The target is SKP1-like protein 1A from Ipomoea, possibly one domain of it: MSSSGANDGEKMVRLRTNDGEEFEVAESVAALSQTIKFVVEDSSMGENSVIPLPKVDGETLAKILEYCEVHTAAGKTNAEKKEFDQKFVEVEQAELYVLLTAADYLAISELKEKLVRRVVDMIKGKTPEEIRKTFNMENDLSPEEEEEIRNENPWAL

The starting design is an 87-residue minibinder: QSEEEERRREEMEQLEEYRKYLAYFFLRIIARVRRRAKDDDGDDDKEEKKEKVEEQIERLTNIFRTVFEELEEDIEEEEEEEEEEEQ

In silico complex, binder last:
């Protein structure tokens, strides 16, 4: 007789980003995000419910979901996943911070660790001049704003 | 003095340079978070908004700490590998 329980790969989760884009993904894919997983498990919402993600836009979520789909795909070898990950983190500084903050918000631990590793690799083994170029260290903060932020974050002094 | 002591000093100086640039990278992210929150004028509950911004900044601070700790570990691992090769 037909199964009454939801199967892992066929139950879907609907997500809405802060710019109004909607995504539908398998629950197993979404479960890599502890933030989304918590909402799904704690929710009494019906199948048509949409989970709002106010701290991520559609372009960023699409990239993160692609990562999640690769890492939950049954047919991907560890070598294929490693190759995907290496290309995934080869992004410019501006996109790297966007992905890092989104991965932290979504609590996708393995992705966050890989993005952290990318930041380390951009610094390690480089001269100070190379690091300045890598991080585009032109100061776009006013002196007052920079001082205020440093005072609030003593680890940065 | 010994080559080991000089190498340790150079590594500590290099690590401090890395910390400085890494910290600046995260401070710019923090600044963007604060600017975005400031530009959202439609919210009359400023105290709740301030608490959400502070939570996000604390998360970023923890990410900085994690990145720096991983950088320190990498440098320590390279020292161990070099010592094993020199035996």
């Amino acid at each position: 007789m037909s199964s009454s329980g939801a199967n892992d790969g066929e139950k879907m989760v609907r997500l809405r980003t802060n710019d109004g884009e909607e995504f539908e993904v398998a629950e197993s894919v979404a479960a890599l995000s502890q933030t989304i997983k918590f909402v799904v498990e704690d929710s009494s919402m019906g199948e048509n419910s949409v989970i709002p993600l106010p701290k991520v836009d559609g372009e960023t979520l699409a990239k993160i979901l692609e990562y999640c789909e690769v890492h939950t795909a049954a047919g991907k070898t560890n070598a294929e996943k490693k190759e995907f990950d290496q290309k995934f983190v080869e992004v410019e500084q501006a996109e790297l911070y966007v992905l890092l903050t989104a991965a932290d918000y979504l609590a996708i631990s393995e992705l966050k660790e890989k993005l952290v590793r990318r930041v380390v690799d951009m610094i390690k083994g480089k001269t100070p001049e190379e690091i300045r170029k890598t991080f585009n260290m032109e100061n776009d903060l006013s002196p007052e704003e920079e001082e205020e932020i440093r005072n609030e974050n003593p680890w940065a002094l | 003095q010994s080559e080991e002591e000089e190498r340790r000093r150079e590594e500590m100086e290099q690590l401090e340079e890395y910390r400085k640039y890494l910290a600046y990278f995260f401070l710019r992210i923090i600044a963007r978070v604060r600017r975005r929150a400031k530009d959202d004028d439609g919210d009359d509950d400023k105290e709740e908004k301030k608490e959400k911004v502070e939570e996000q900044i604390e998360r970023l601070t923890n990410i900085f700490r994690t990145v720096f700790e991983e950088l320190e570990e990498d440098i320590e691992e390279e020292e161990e590998e070099e010592e094993e090769e020199e035996q």

The site is mostly helical. Binder helix 1 runs past target I123, I131, F135 and I149, while helix 2 meets target L100, T101, V116 and V120. Both reach target W155, and salt bridges flank these largely nonpolar contacts. All structures and binding effects here are computed, not measured.

## Variant 1

It is I29->F that is being evaluated, and the result is predicted to be a tighter binder than the starting design. Binder position 29, in helix 1, lies against target Y97 before and after, and an aromatic ring may offer the tyrosine a broader face. Nearby, binder Y24 gains target L141 and E146, and binder F25 trades target Y97 for V119. This becomes the running best.

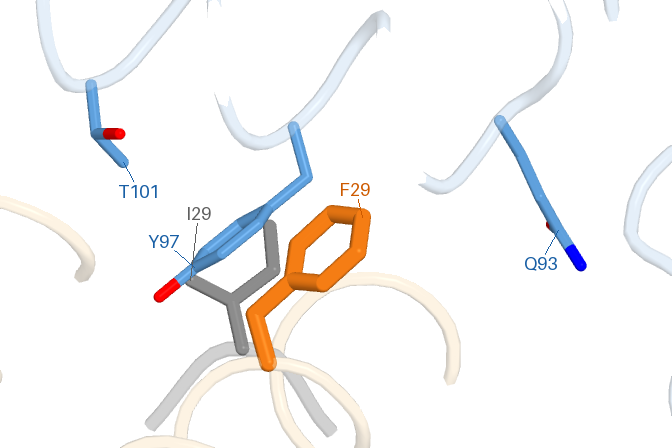
I29->F beside target Q93, Y97 and T101, with the old side chain gray, the new one orange and target residues blue. The close-ups each come from a single predicted structure, whose polar contacts are dashed; the text goes by what most predictions agree on, which may be fewer bonds.

## Variant 2

Y21->H in the binder is expected to lower affinity for the target sharply. The tyrosine, in helix 1, rests against target P128, I131 and M137. Histidine is smaller and more polar, but the variant has no reliable placement, so the cause stays unclear. The edit is dropped.

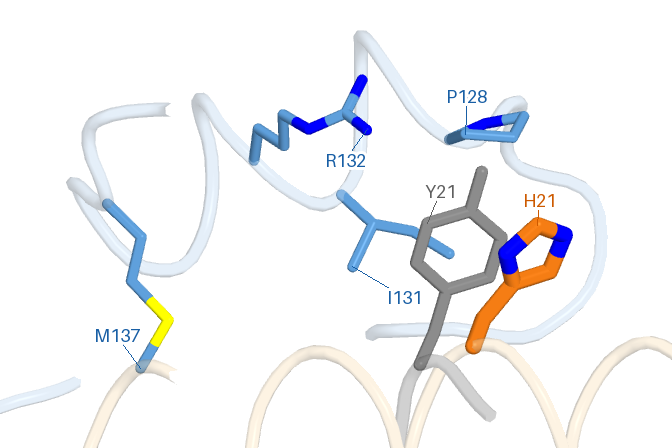
Y21->H with target P128, I131, R132 and M137.

## Variant 3

Model output for Y18->D + I57->T + N62->R: severely impaired binding, with no trustworthy docked structure. Binder Y18, in helix 1, lies against target I123, K124 and I131 and hydrogen-bonds to the G125 backbone. In helix 2, binder I57 only grazes target N153, and binder N62 has no stable partner. Losing the tyrosine is the likeliest cause, though the edits cannot be separated here. None is kept.

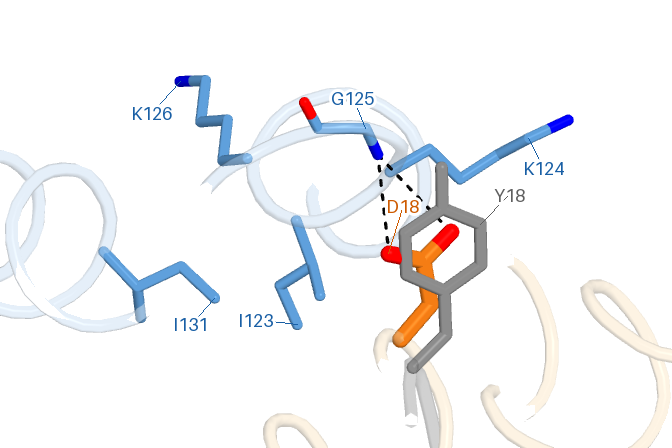
Y18->D with target I123, K124, G125, K126 and I131.

## Variant 4

What Q56->N + F64->Y + T66->R does to predicted binding is weaken it greatly. All three sit in helix 2. Binder N56 brushes target K55, where glutamine had no steady partner, and Y64 keeps the phenylalanine's contact with target W155. Binder R66 still meets target V116 and adds a salt bridge to E113, but binder E70 now sits near that same acid. Binder Y24, F25 and L27 each lose nonpolar contact. No single edit can be blamed, and the set is dropped.

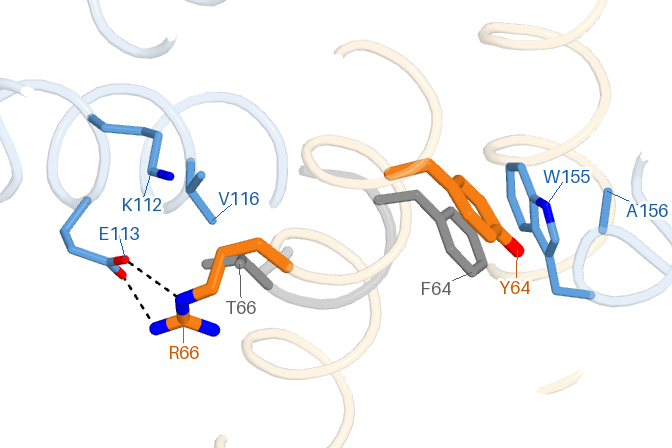
T66->R and F64->Y with target K112, E113, V116, W155 and A156.

## Variant 5

The Y18->D + A23->S + F64->Y variant probably binds the target far worse, by prediction, and cannot be placed with confidence. Besides removing the binder's Y18 ring, it adds hydroxyls at position 23 in helix 1, which faces target W155 and A156, and at position 64, also against W155. More polarity may suit these surfaces poorly, but the effects are confounded. Nothing carries forward.

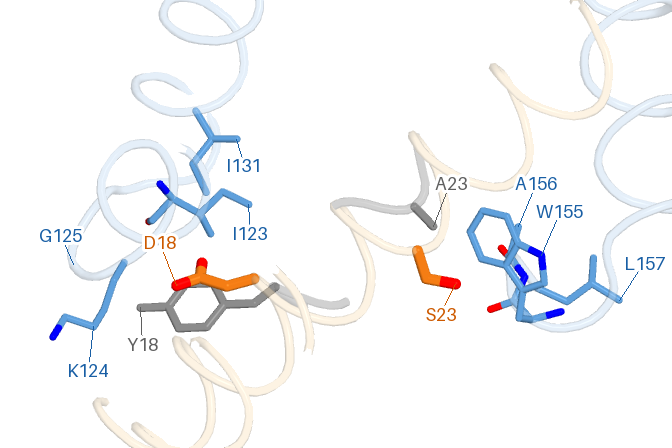
Y18->D and A23->S laid onto the earlier design's pose, with target I123, K124, G125, I131, W155, A156 and L157.

## Variant 6

The T66->R form of the binder is modelled to grip the target far less tightly, and its position is uncertain. Binder T66 sits against target V116, and a long charged side chain may suit that spot less than a compact one. Since the edit is harmful alone, it could also account for variant 4, salt bridge notwithstanding. Threonine stays.

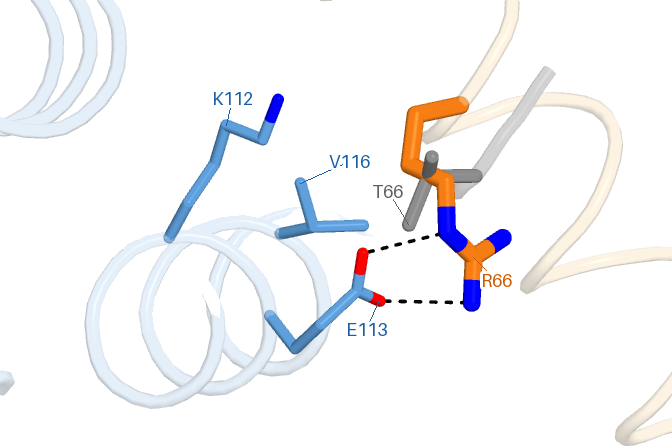
T66->R with target K112, E113 and V116.

## Variant 7

It is Y21->H + I57->T + F64->Y that is being evaluated, and the result is a tighter predicted binder than the running best. Binder H21 keeps target I131 and M137 and exchanges P128 for R132. Binder T57 still just skims target N153, and Y64 stays against target W155. Y21->H alone was strongly unfavorable, so its effect appears to depend on the accompanying edits, in a way the contacts do not explain. All three enter the running best.

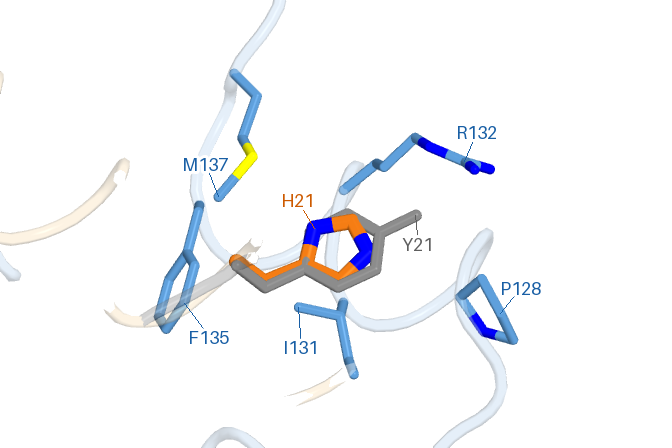
Y21->H with target P128, I131, R132, F135 and M137.

## Variant 8

Y18->N in the binder is expected to lower affinity steeply, and no dependable complex emerges. Asparagine can form hydrogen bonds, but is probably too short and polar to cover target I123, K124 and I131 while reaching the G125 backbone. It is neutral, so harm at this position needs no added charge. Tyrosine stays.

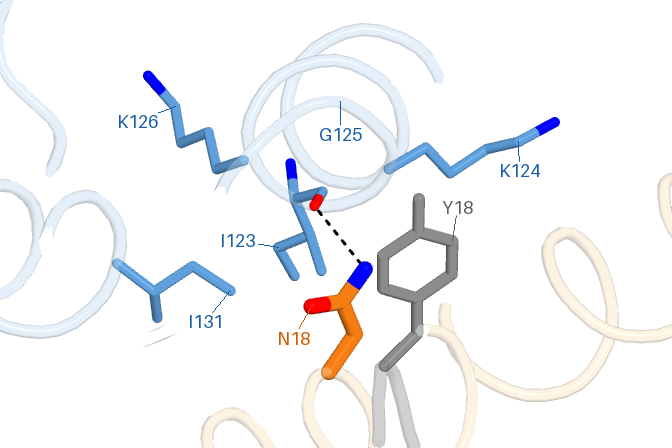
Y18->N with target I123, K124, G125, K126 and I131.

## Variant 9

Model output for I63->D: heavily impaired binding, without a credible pose. Binder I63, in helix 2, nestles against target L100 and D104. Aspartate would put a charge beside the leucine and face another acid, so lost nonpolar contact and repulsion are both plausible causes. The edit is dropped.

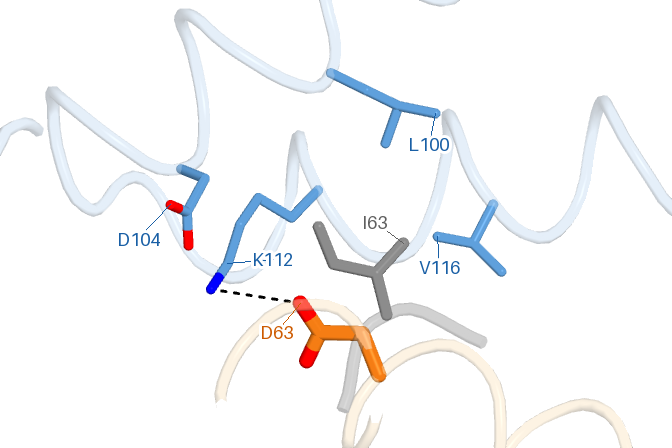
I63->D with target L100, D104, K112 and V116.

## Variant 10

What L27->F does to computed binding is weaken it. Binder L27, in helix 1, touches target R150, W155 and A156, and phenylalanine exchanges W155 for I149. Binder R19 and Y24 gain contacts, but binder Y18, H21 and A23 lose target K124, M137 and W155 respectively. The bulkier ring may shift the helix. Leucine stays.

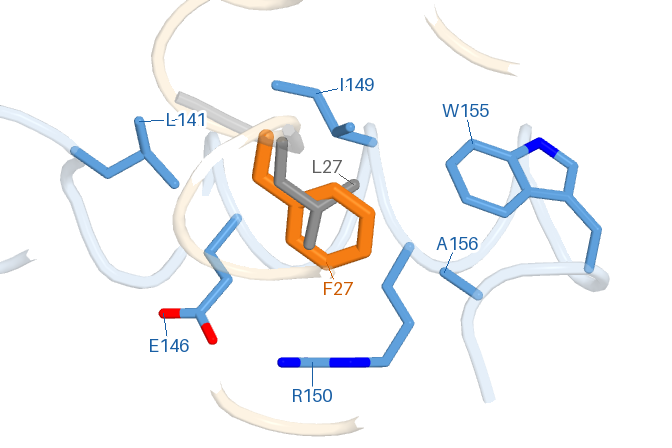
L27->F with target L141, E146, I149, R150, W155 and A156.

## Variant 11

The L27->K variant is predicted to bind the target much worse. The lysine touches target I149 but gives up the leucine's partners and brings a positive charge close to target R150. Binder A23 and I30 also lose target W155. With variant 10, this suggests the position prefers an uncharged side chain of moderate size. The edit is dropped.

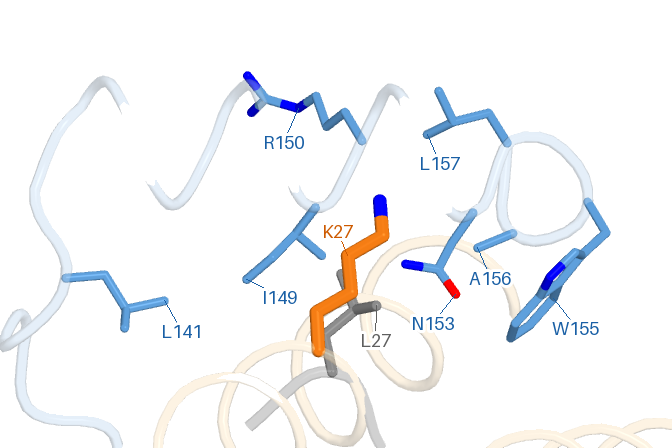
L27->K with target L141, I149, R150, N153, W155, A156 and L157.

## Variant 12

The R32->E form of the binder grips the target about as tightly in the model. In the running best, this helix 1 arginine only grazes target A94, and glutamate finds no lasting partner. Binder H21 loses target M137. So little contact probably explains why reversing the charge is tolerated. The running best is unchanged.

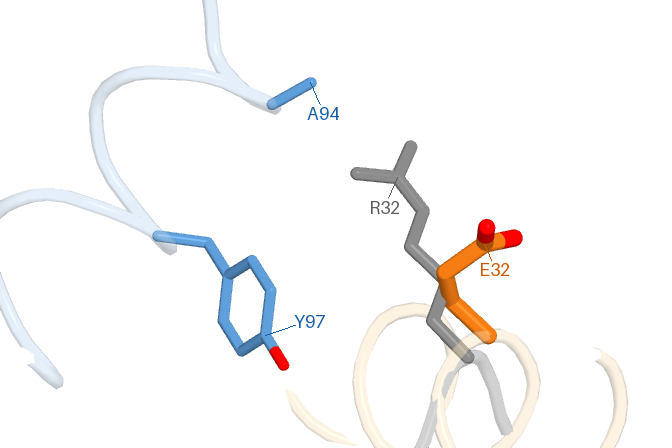
R32->E with target A94 and Y97.

## Variant 13

It is F25->L that is being evaluated, and the result is a tighter predicted binder than the running best. Binder F25, in helix 1, touches target Q93, V119 and F135, whereas leucine keeps only F135. Binder F26 now reaches target W155, and binder R32 settles against target A94 and Y97, though binder H21 and L60 lose target M137 and Y97 respectively. A smaller nonpolar side chain may let the helix seat better. This becomes the running best.

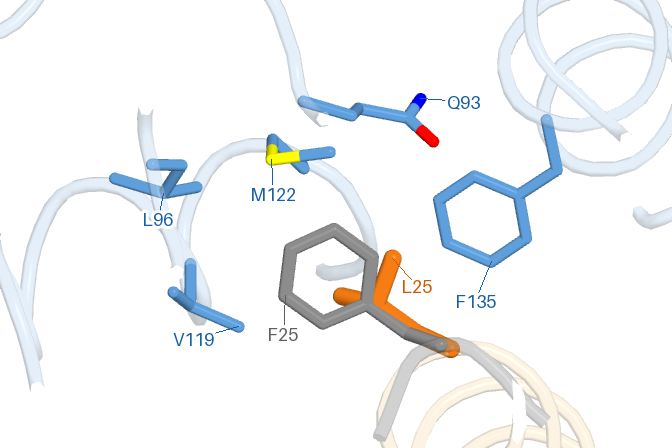
F25->L with target Q93, L96, V119, M122 and F135.

## Variant 14

T61->Q in the binder is expected to leave affinity roughly intact. Binder T61, in helix 2, touches and hydrogen-bonds to target W155. Glutamine keeps the contact without the bond, and binder R19 loses its bond to the W155 backbone. These bonds appear dispensable here. The edit is not carried forward.

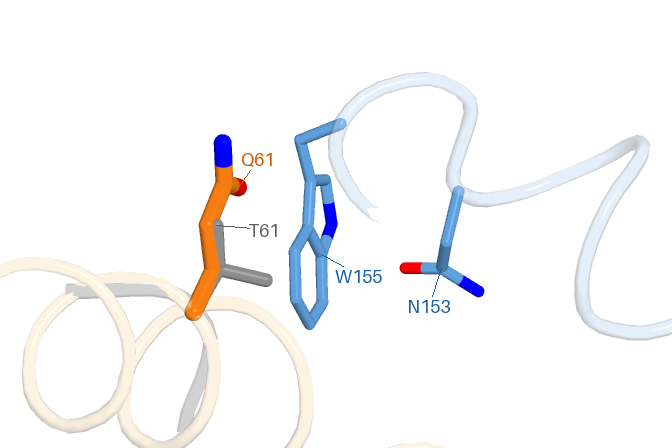
T61->Q with target N153 and W155.

## Variant 15

Model output for Y18->D + I30->V + K52->N: drastically impaired binding, with no convincing placement. Binder Y18 again loses its ring, and binder I30, lying against target I149 and W155 from helix 1, is shortened. Binder K52, in helix 2, has no steady contact to lose. Either of the first two edits could be responsible, and none is kept.

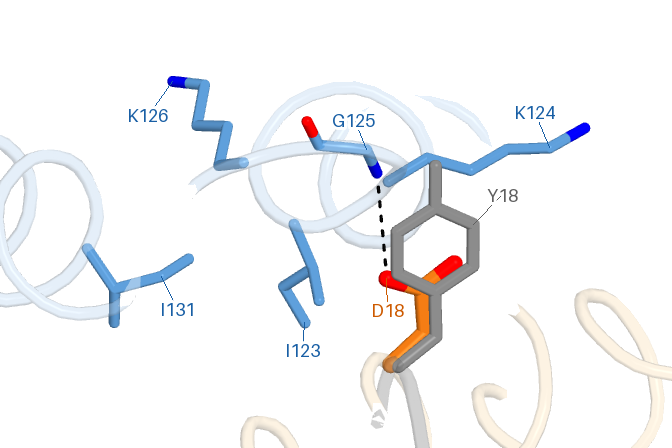
Y18->D with target I123, K124, G125, K126 and I131.

## Variant 16

What Y18->D does to predicted binding is weaken it severely, again leaving no reliable pose. Aspartate presumably cannot replace the ring against target I123 and I131, even with target K124 offering an opposite charge nearby. This edit alone could account for variants 3, 5 and 15, so those say little about its companions. Tyrosine stays.

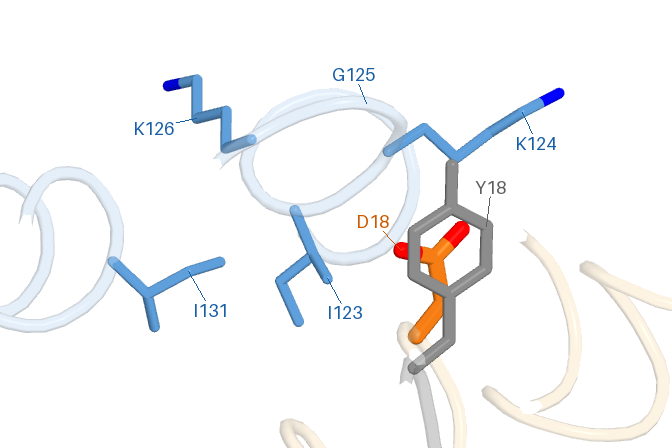
Y18->D on its own, with target I123, K124, G125, K126 and I131.

## Variant 17

The I30->V variant probably binds the target much worse, according to the model. One carbon smaller, valine keeps target I149 but no longer reaches W155. Binder F26 gains target N153, while binder Y18, R19 and Y24 lose contacts with target K124, W155 and L141 respectively. Spanning I149 and W155 may help hold helix 1 in place. Isoleucine stays.

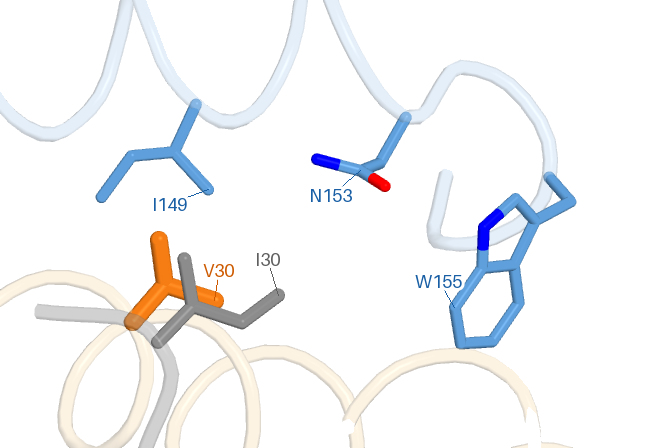
I30->V with target I149, N153 and W155.

## Variant 18

The A23->G + R36->S + T66->R form of the binder is predicted to grip the target far less tightly. Binder G23 loses target W155 and hardly reaches A156, and glycine tends to destabilize helices. Binder S36, in helix 1, gives up the arginine's salt bridge to target D57. Binder R66 keeps target V116 and again pairs with E113, with binder E70 near that acid. T66->R is harmful alone, so the cost of the others is unknown. The set is dropped.

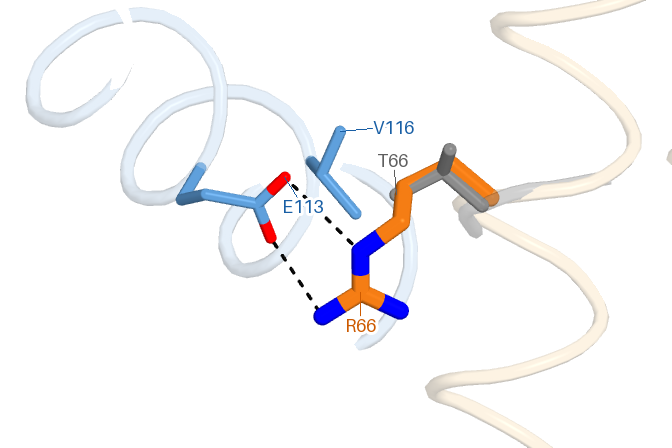
T66->R with target E113 and V116.

## The final design

The overall best is variant 13, carrying Y21->H + F25->L + I29->F + I57->T + F64->Y. It has a confidently modelled interface and is predicted to bind far better than the start.

Its sequence is: QSEEEERRREEMEQLEEYRKHLAYLFLRFIARVRRRAKDDDGDDDKEEKKEKVEEQTERLTNIYRTVFEELEEDIEEEEEEEEEEEQ

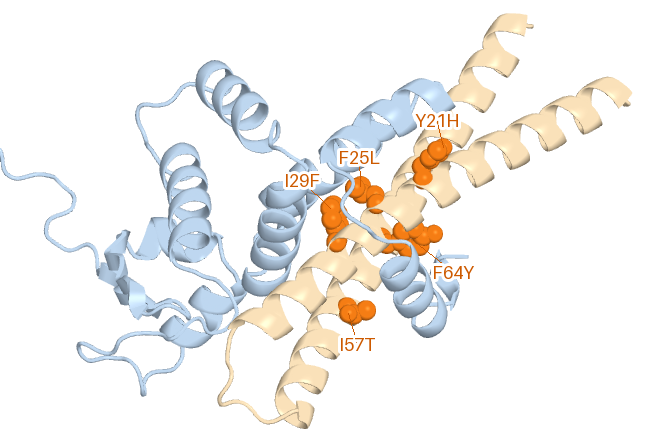
The whole final complex, with the target pale blue, the binder pale orange and side chains that differ from the start as orange spheres.

## What the target wants

The predictions favor closely fitted nonpolar contacts. On binder helix 1, that means tyrosine at 18 against target I123, K124 and I131, leucine at 27 by target R150 and A156, and isoleucine at 30 spanning target I149 and W155. Size preferences are local: leucine beats phenylalanine at binder 25, beside target F135, while phenylalanine beats isoleucine at binder 29, against target Y97. On helix 2, they favor isoleucine at 63 against target L100 and compact threonine at 66 against target V116.

Binder H21 is favored only in the combination with T57 and Y64. Binder positions 32 and 61 each tolerate the polar replacement tried. Salt bridges, such as binder R34 to target E152 and binder D74 to target K124, line the interface but are untested individually.

The predictions argue against short polar residues at binder 18, a ring or positive charge at 27, a shorter side chain at 30, an acid at 63, and arginine at 66, even when it gains a salt bridge.